The target is the cellobiose-specific IIB component of a PTS system from Clostridiaceae.

Target sequence (residues cited without a prefix): MVNILLVCNAGMSTSILVEKMKKAAAEKGIEAKIWALSSVEAKKTKEEVDVVLVAPQLKFAAKDIQNSFKDKPLGVIDMRIYGTIDGVGALEQAVNLIK

Starting antibody Fv (heavy chain H: and light chain L:, each numbered sequentially): VH: EVQLVESGGGLVQPGGSLRLSCAASGFTIGDYYMNWVRQAPGKGLEWVGEIRSKQTNSTTHYAESVKGRFTISRDDSKNSLYLQMNSLKTEDTAVYYCARLQNGYIVENGKYDTKAPWGQGTTVTVSS VL: DIVMTQTPLSLSVTPGQPASISCKSSQSLLFAGANNLVNWVLQKPGQSPQRLIYEVSNRDSGVPDRFSGSGSGTDFTLKISRVEAEDVGVYYCMQWLRLDTFGQGTKLEIK

Structure prediction before any mutation:
Amino acid sequence: MVNILLVCNAGMSTSILVEKMKKAAAEKGIEAKIWALSSVEAKKTKEEVDVVLVAPQLKFAAKDIQNSFKDKPLGVIDMRIYGTIDGVGALEQAVNLIK
Amino acid sequence: EVQLVESGGGLVQPGGSLRLSCAASGFTIGDYYMNWVRQAPGKGLEWVGEIRSKQTNSTTHYAESVKGRFTISRDDSKNSLYLQMNSLKTEDTAVYYCARLQNGYIVENGKYDTKAPWGQGTTVTVSS
Amino acid sequence: DIVMTQTPLSLSVTPGQPASISCKSSQSLLFAGANNLVNWVLQKPGQSPQRLIYEVSNRDSGVPDRFSGSGSGTDFTLKISRVEAEDVGVYYCMQWLRLDTFGQGTKLEIK
Repeated sequence: MVNILLVCNAGMSTSILVEKMKKAAAEKGIEAKIWALSSVEAKKTKEEVDVVLVAPQLKFAAKDIQNSFKDKPLGVIDMRIYGTIDGVGALEQAVNLIK
Repeated sequence: EVQLVESGGGLVQPGGSLRLSCAASGFTIGDYYMNWVRQAPGKGLEWVGEIRSKQTNSTTHYAESVKGRFTISRDDSKNSLYLQMNSLKTEDTAVYYCARLQNGYIVENGKYDTKAPWGQGTTVTVSS
Repeated sequence: DIVMTQTPLSLSVTPGQPASISCKSSQSLLFAGANNLVNWVLQKPGQSPQRLIYEVSNRDSGVPDRFSGSGSGTDFTLKISRVEAEDVGVYYCMQWLRLDTFGQGTKLEIK
């Protein structure tokens, strides 16, 4: 089970991206929990997190978000992946950060 | 401090091959997109190609003018970028730069990286 | 391919006067609510290129505030409010939405 948290300020694109990531995980046989929180919610979460993906709109807040997840891999979602709502690419980015 | 240093330029005849190197220091090269950009004498900048980060599967992409002849690779253990140039033509004569062109998207030490270094360039002359 | 077209290709400016460089893309560079993926690069005489502005309007470290970038969609502008002798060189816009494409360059000279 890989716990993948997306941090974003609310939006339809992020919800669609999460669903496409879940579809990609199922197709690849990867057991994953994938969900999204705002930056405020992310700083307060007690859920288990293995990797954090930050939406490009929050790229300058990445340091602050990292402080809430000090021992966890964190990256900003590739802008081409985010803008095309590429669920496969986003899942691959998250998995590659863990390695 | 981040730095890129190109090497391997020289004089080569049309149809020949040459391999350029770019040594990176101050950052982990595999965490970023890396690019080759060239400038023919008296001309503007021309993008040659990229290799994407490890996070984005290290895929390579090329300008149409060099596709099939040039190959970009990266050696993470040496923190180095390479450009293999085959079937060289006189129009490939240029100064070749390695560079980070895209804004950084990786978080290093909890900070988003916006640096975009360029190397000093290495000259390739294709002439009979 | 996205074509980036700069105008003018050459500028001759009296020191202290403003300068403006236009860059037009062949297709929209807007992207998912993010800033447009347009950067400005300066190549001073005898030097390697160096980025000046990223994502339309953000100055790189050490870039004077007399430089400003603006625009969206297909139309982008670099302005220098008061040109100084050290500003001579060739200015390139570039896009990085679909691979990478440079404009032709605009040579800035002092009158």

All structures and binding outcomes here come from computed models of the complex, not from measurements.

Step 1. The backbone of H:Gly110, in CDR-H3, hydrogen-bonds to that of the target's Lys63. Is it true that H:Gly110Phe weakens binding?

Prediction: False; modelled binding becomes far stronger, and the edit is kept. The ring lies against Ala62, Lys63 and Gln66, probably covering helix surface that glycine leaves bare. Nearby, H:Tyr105 gains contact with Lys59 and a hydrogen bond to its backbone.

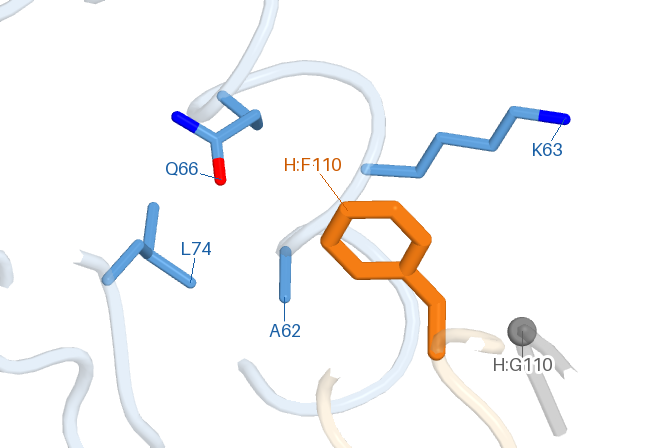
H:Gly110Phe beside Ala62, Lys63 and Gln66, with the old binder laid onto the new pose, the old residue gray, the new orange and the target's residues blue. Throughout, dashed lines are the polar contacts of just the one model drawn; the description keeps to bonds found in a majority of the models.

Step 2. H:Asn103 has no steady target contact, H:Tyr105 touches Lys59 and Val76, and L:Phe31 rests on Gly83. Does binding rise after H:Asn103Asp, H:Tyr105Trp and L:Phe31Gln?

Prediction: No, computed binding falls sharply. The aspartate forms a salt bridge with Lys59, the glutamine hydrogen-bonds to Gly83's backbone, and the tryptophan lies along Ala62 and the Leu74–Val76 strand. H:Val107 and H:Phe110 lose contact with Leu74 and Ala62 respectively, so the larger ring may displace its neighbours, though no edit is isolated.

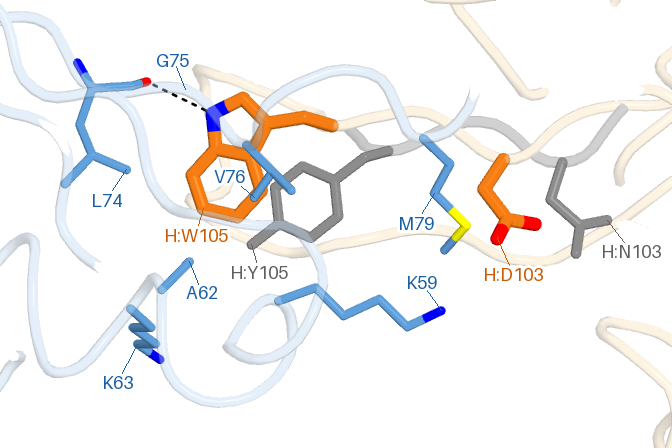
H:Tyr105Trp and H:Asn103Asp near Lys59, Ala62, Leu74 and Val76.

Step 3. H:Tyr105 hydrogen-bonds to Lys59's backbone, while L:Gly33 only grazes Ser13. If built, would a variant with H:Tyr105Glu and L:Gly33Gln beat the best design so far?

Prediction: Probably not; it is expected to fall short. The glutamine hydrogen-bonds to Gln57, but the glutamate gives up the tyrosine's contacts and sits near Asp78. Lost packing and repulsion between the two acids plausibly outweigh the new bond.

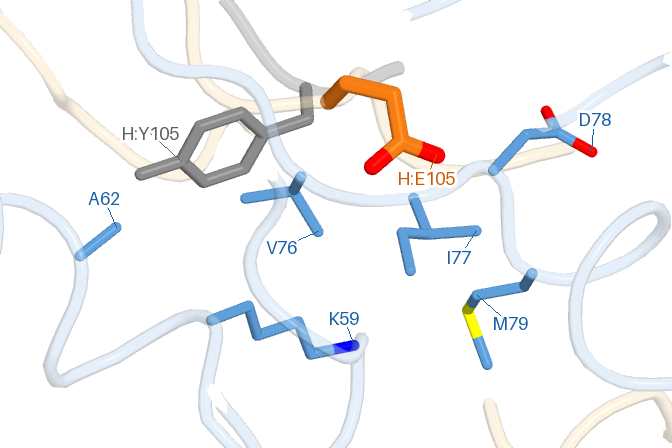
H:Tyr105Glu among Lys59, Val76 and Asp78.

Step 4. L:Ala34, in CDR-L1, makes no lasting contact with the target. What is the likely effect of L:Ala34Leu?

Prediction: Likely no real change in modelled binding, so the edit is not kept. Leucine reaches Gln57 and Tyr82, while H:Arg52 stops packing against Arg80. The gain and loss may cancel, or the added contacts may be worth little.

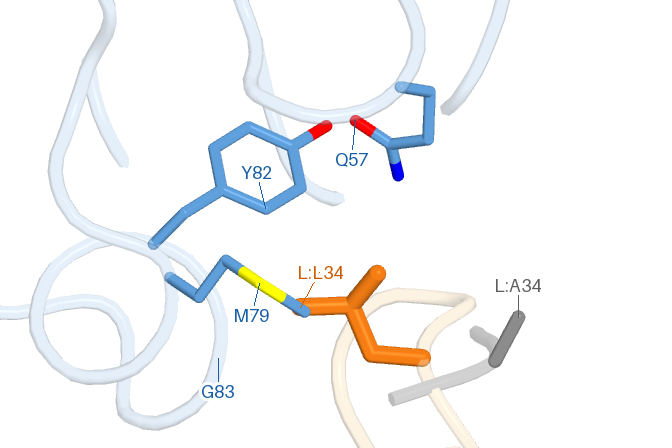
L:Ala34Leu next to Gln57, Met79 and Tyr82.

Step 5. H:Tyr105 lies against Lys59 and Val76, and L:Leu37 against Met79. Would a variant with H:Tyr105Phe and L:Leu37Phe bind less well than the best design so far?

Prediction: Yes, it is expected to bind far less well. It cannot be placed reliably on the target, so contacts offer no explanation. Loss of the tyrosine's hydrogen-bonding hydroxyl is one possibility, but this step cannot separate the two edits.

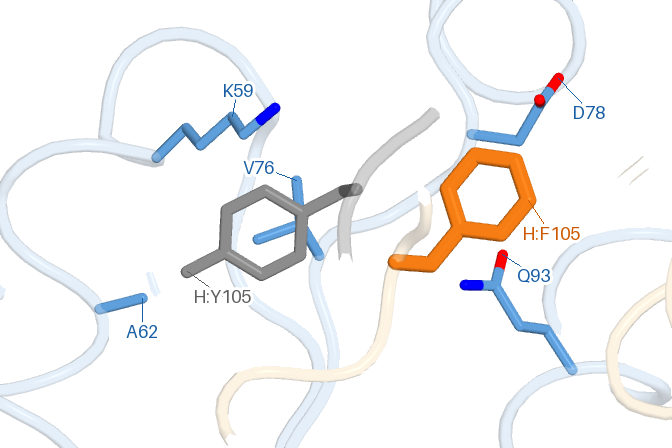
H:Tyr105Phe with Lys59, Ala62 and Val76.

Step 6. H:Tyr112, in CDR-H3, rests on the helix residues Lys59 and Phe60. True or false: does H:Tyr112Arg make a weaker binder?

Prediction: True; computed binding is far weaker. Arginine finds no steady partner, and H:Tyr105 loses its hydrogen bond to Lys59. A ring probably suits Phe60 and the lysine's hydrocarbon stem better than a flexible side chain bringing another positive charge.

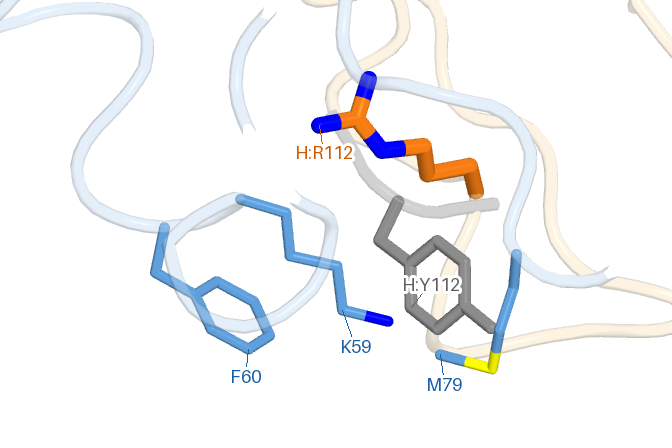
H:Tyr112Arg beside Lys59 and Phe60.

Step 7. H:Tyr105 spans Lys59 and Val76, and L:Leu99 just brushes Arg80. Does binding improve with H:Tyr105Trp and L:Leu99Thr?

Prediction: No, predicted binding drops steeply. The threonine stays marginal, while the tryptophan settles on Val76, Asp78 and Met79 without the Lys59 bond, and H:Phe110 leaves Ala62 and Lys63. Both tryptophan variants disturb the same neighbours, suggesting the ring is too bulky, although each carries other edits.

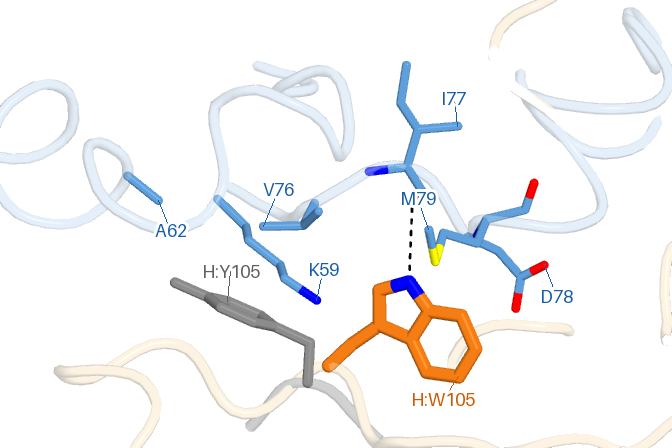
H:Tyr105Trp near Val76, Asp78 and Met79.

Step 8. The ring of H:Tyr112 touches both Lys59 and Phe60. Assuming H:Tyr112Met were built, would it outdo the best design so far?

Prediction: Probably not; its modelled binding is weaker. Methionine keeps the Lys59 contact but misses Phe60. An uncharged chain seems to replace part of the ring's packing, which would explain a milder loss than with arginine.

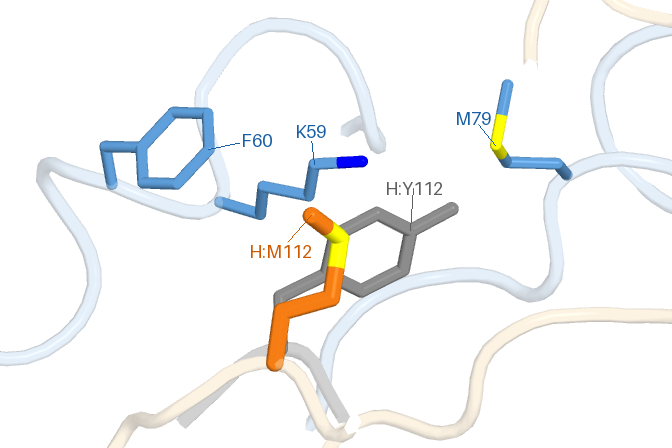
H:Tyr112Met with Lys59 and Phe60.

Step 9. H:Arg52, in CDR-H2, lies against Arg80 despite their like charges, and H:Phe110 covers Ala62, Lys63 and Gln66. What are H:Arg52Leu and H:Phe110Arg likely to do together?

Prediction: A large loss of binding is expected. No trustworthy pose emerges to show why. Replacing the helpful ring with a positive charge near Lys63 is a plausible cause, but H:Arg52Leu may also contribute.

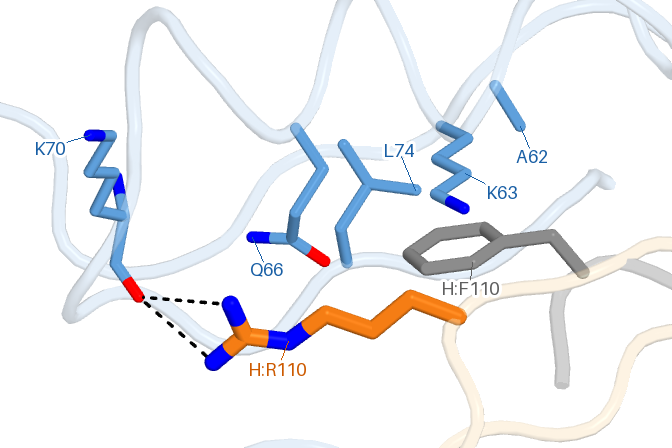
H:Phe110Arg near Ala62, Lys63 and Gln66.

Step 10. H:Tyr33 hydrogen-bonds to Asp78, H:Asn57 touches Glu92, and L:Phe31 sits on Gly83. Would H:Tyr33Arg, H:Asn57Lys and L:Phe31Leu together bind less well than the best design so far?

Prediction: Yes, far less well in the model. Positive side chains near Asp78 and Glu92 look complementary, but the pose is too uncertain to show salt bridges or single out an edit. Charge matching may be a poor substitute for the original fit.

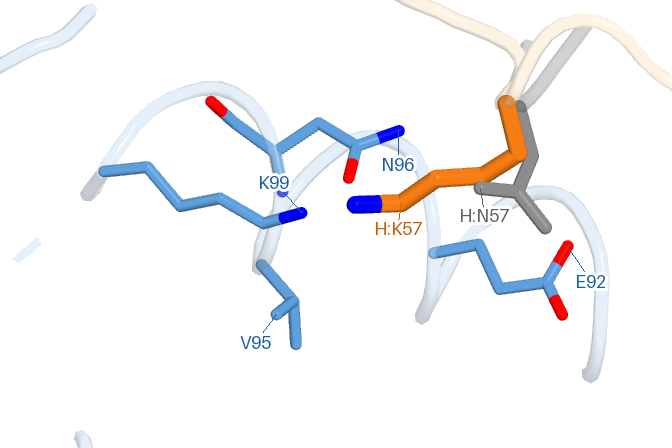
H:Asn57Lys near Glu92, Asn96 and Lys99, with the variant laid onto the earlier design's pose.

Step 11. H:Thr56, in CDR-H2, touches Asp78, Ile81 and Gln93, while L:Ala34 has no steady partner. Is it true that H:Thr56Leu with L:Ala34Leu weakens binding?

Prediction: False; predicted binding strengthens, and both edits are kept. H:Leu56 meets the same residues as the threonine, L:Leu34 reaches Gln57, Met79 and Tyr82, and H:Gln55 gains contacts with Gln93 and Leu97. Since L:Ala34Leu alone changes little, fuller hydrophobic packing of H:Leu56 on Ile81 is the likelier source, though the edits may cooperate.

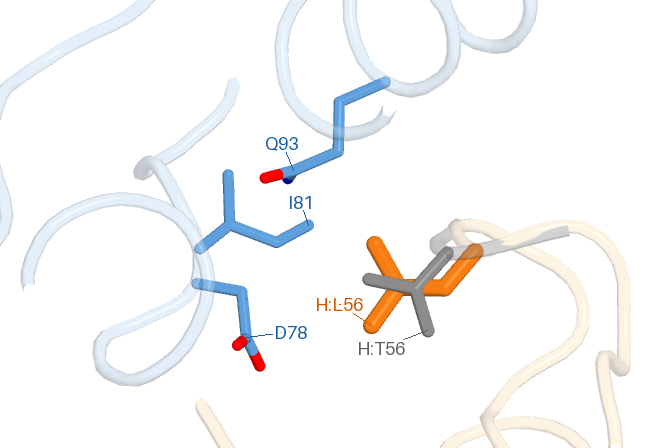
H:Thr56Leu among Asp78, Ile81 and Gln93.

Step 12. L:Leu34 now lies against Gln57, Met79 and Tyr82. Does binding rise after L:Leu34Ile?

Prediction: No, computed binding stays about level, and leucine remains. Isoleucine touches Tyr82 and Gly83, while L:Ala32 loses Tyr82. With alanine and leucine also about even in step 4, this position appears tolerant of different aliphatic shapes.

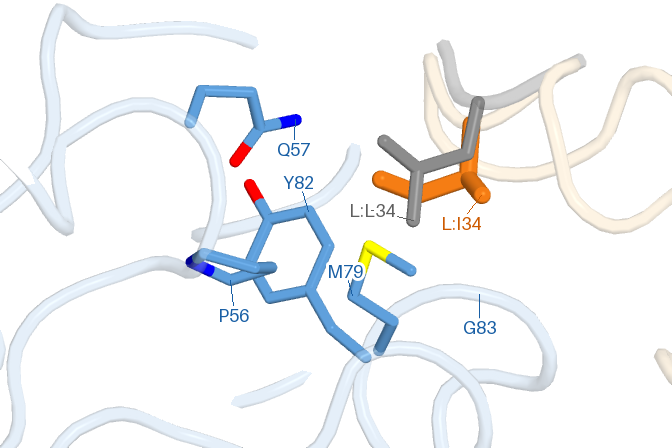
L:Leu34Ile beside Gln57, Tyr82 and Gly83.

Step 13. H:Tyr105 still contacts Lys59 and Val76 and bonds to the lysine's backbone. If built, would H:Tyr105Asn beat the best design so far?

Prediction: Probably not; weaker binding is expected. Asparagine touches Val76 and hydrogen-bonds to its backbone, but no longer reaches Lys59, and H:Val107 loses Leu74. This single edit suggests that tyrosine's reach, ring and hydroxyl matter together, consistent with the glutamate, phenylalanine and tryptophan variants.

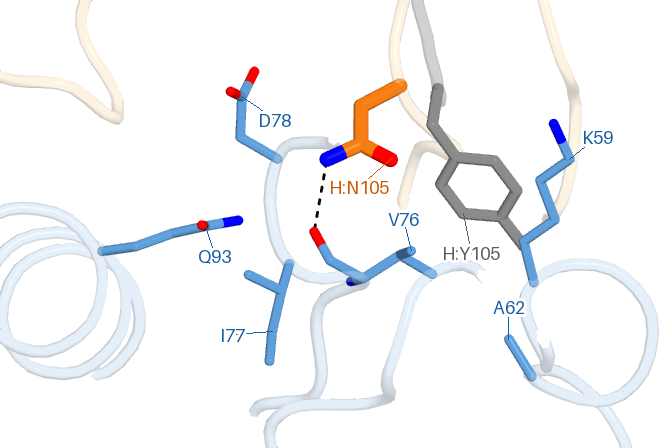
H:Tyr105Asn with Lys59 and Val76.

Step 14. L:Phe31 covers Gly83 and Thr84, L:Leu37 and L:Trp96 touch Met79, and the tryptophan's backbone hydrogen-bonds to Arg80. What is the likely effect of L:Phe31Gln, L:Leu37Phe and L:Trp96Tyr?

Prediction: Likely a gain in modelled binding, and all three are kept. L:Phe37 spreads across Met79, Arg80 and Gly83, L:Tyr96 keeps the backbone bond but leaves Met79, and L:Gln31 only skims Gly83. L:Asn36 also gains contact with Met79. The smaller ring of L:Tyr96 may make room for L:Phe37, but the credit belongs to the set.

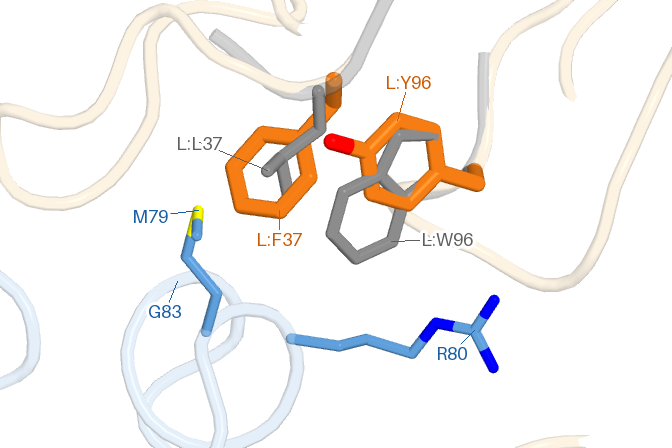
L:Leu37Phe and L:Trp96Tyr around Met79, Arg80 and Gly83.

Step 15. H:Arg52 sits near the like-charged Arg80, and L:Gln31 hardly reaches Gly83. Would a variant with H:Arg52Leu and L:Gln31Phe bind less well than the best design so far?

Prediction: Yes, predicted binding is much weaker. The phenylalanine regains Gly83 and Thr84, but the leucine scarcely meets Arg80, and H:Tyr105 loses its hold on Lys59. Both variants containing H:Arg52Leu fare badly, so the arginine may support the pose despite its charge, though it is never changed alone.

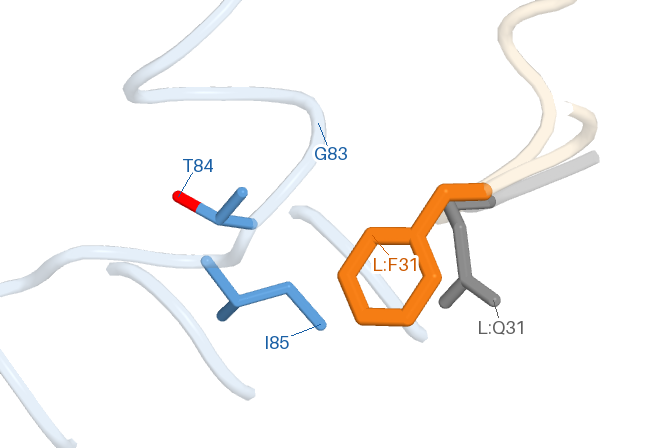
L:Gln31Phe next to Gly83, Thr84 and Ile85.

Step 16. H:Asn103 lacks a steady target contact, while L:Asn36 touches Met79. True or false: do H:Asn103Ser and L:Asn36Pro make a weaker binder?

Prediction: True; computed binding falls a long way. Neither new residue holds the target, and H:Tyr105, H:Val107 and L:Ala32 all lose interactions. Proline may distort CDR-L1, or H:Asn103 may help shape CDR-H3; the effects cannot be separated.

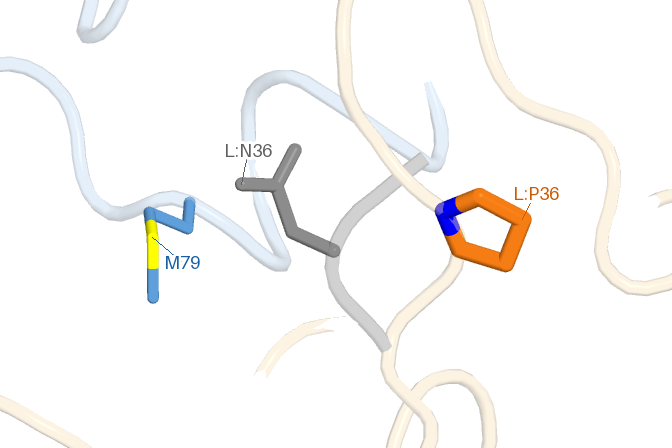
L:Asn36Pro beside Met79.

Which design comes out best overall?

The design from step 14 does, with far better predicted binding than the start and a confidently modelled interface. It carries H:Thr56Leu, H:Gly110Phe, L:Phe31Gln, L:Ala34Leu, L:Leu37Phe and L:Trp96Tyr.

Final sequence: VH: EVQLVESGGGLVQPGGSLRLSCAASGFTIGDYYMNWVRQAPGKGLEWVGEIRSKQLNSTTHYAESVKGRFTISRDDSKNSLYLQMNSLKTEDTAVYYCARLQNGYIVENFKYDTKAPWGQGTTVTVSS VL: DIVMTQTPLSLSVTPGQPASISCKSSQSLLQAGLNNFVNWVLQKPGQSPQRLIYEVSNRDSGVPDRFSGSGSGTDFTLKISRVEAEDVGVYYCMQYLRLDTFGQGTKLEIK

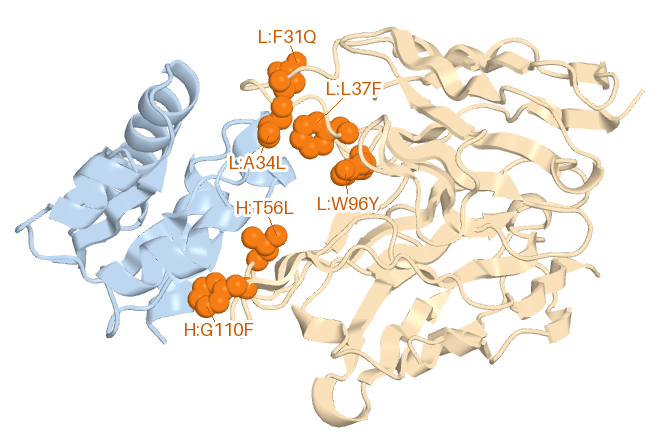
The whole final complex, with the target pale blue, the binder pale orange and side chains that differ from the start as orange spheres.

What does this target want from a binder?

Along the Lys59–Gln66 helix and the adjacent strand, the predictions favor aromatic residues in CDR-H3: H:Phe110 over Ala62, Lys63 and Gln66, H:Tyr112 on Lys59 and Phe60, and H:Tyr105 linking Val76 to Lys59's backbone, with H:Val107 on Leu74.

Around Asp78–Gly83, they favor hydrophobic packing from H:Leu56 and L:Phe37, the latter alongside L:Gln31 and L:Tyr96, while the L:Leu34 site accepts several aliphatic side chains. Polar contacts complete the modelled interface: H:Glu50 and L:Asp100, never varied, form salt bridges with Arg80, H:Tyr33 hydrogen-bonds to Asp78, and H:Asn57 to Glu92 and Asn96.

The predictions argue against replacing H:Tyr105 or H:Tyr112 and against putting arginine on the lysine-bearing helix. Less directly, from combined edits, they discourage removing H:Arg52 merely for its charge or placing proline at L:Asn36.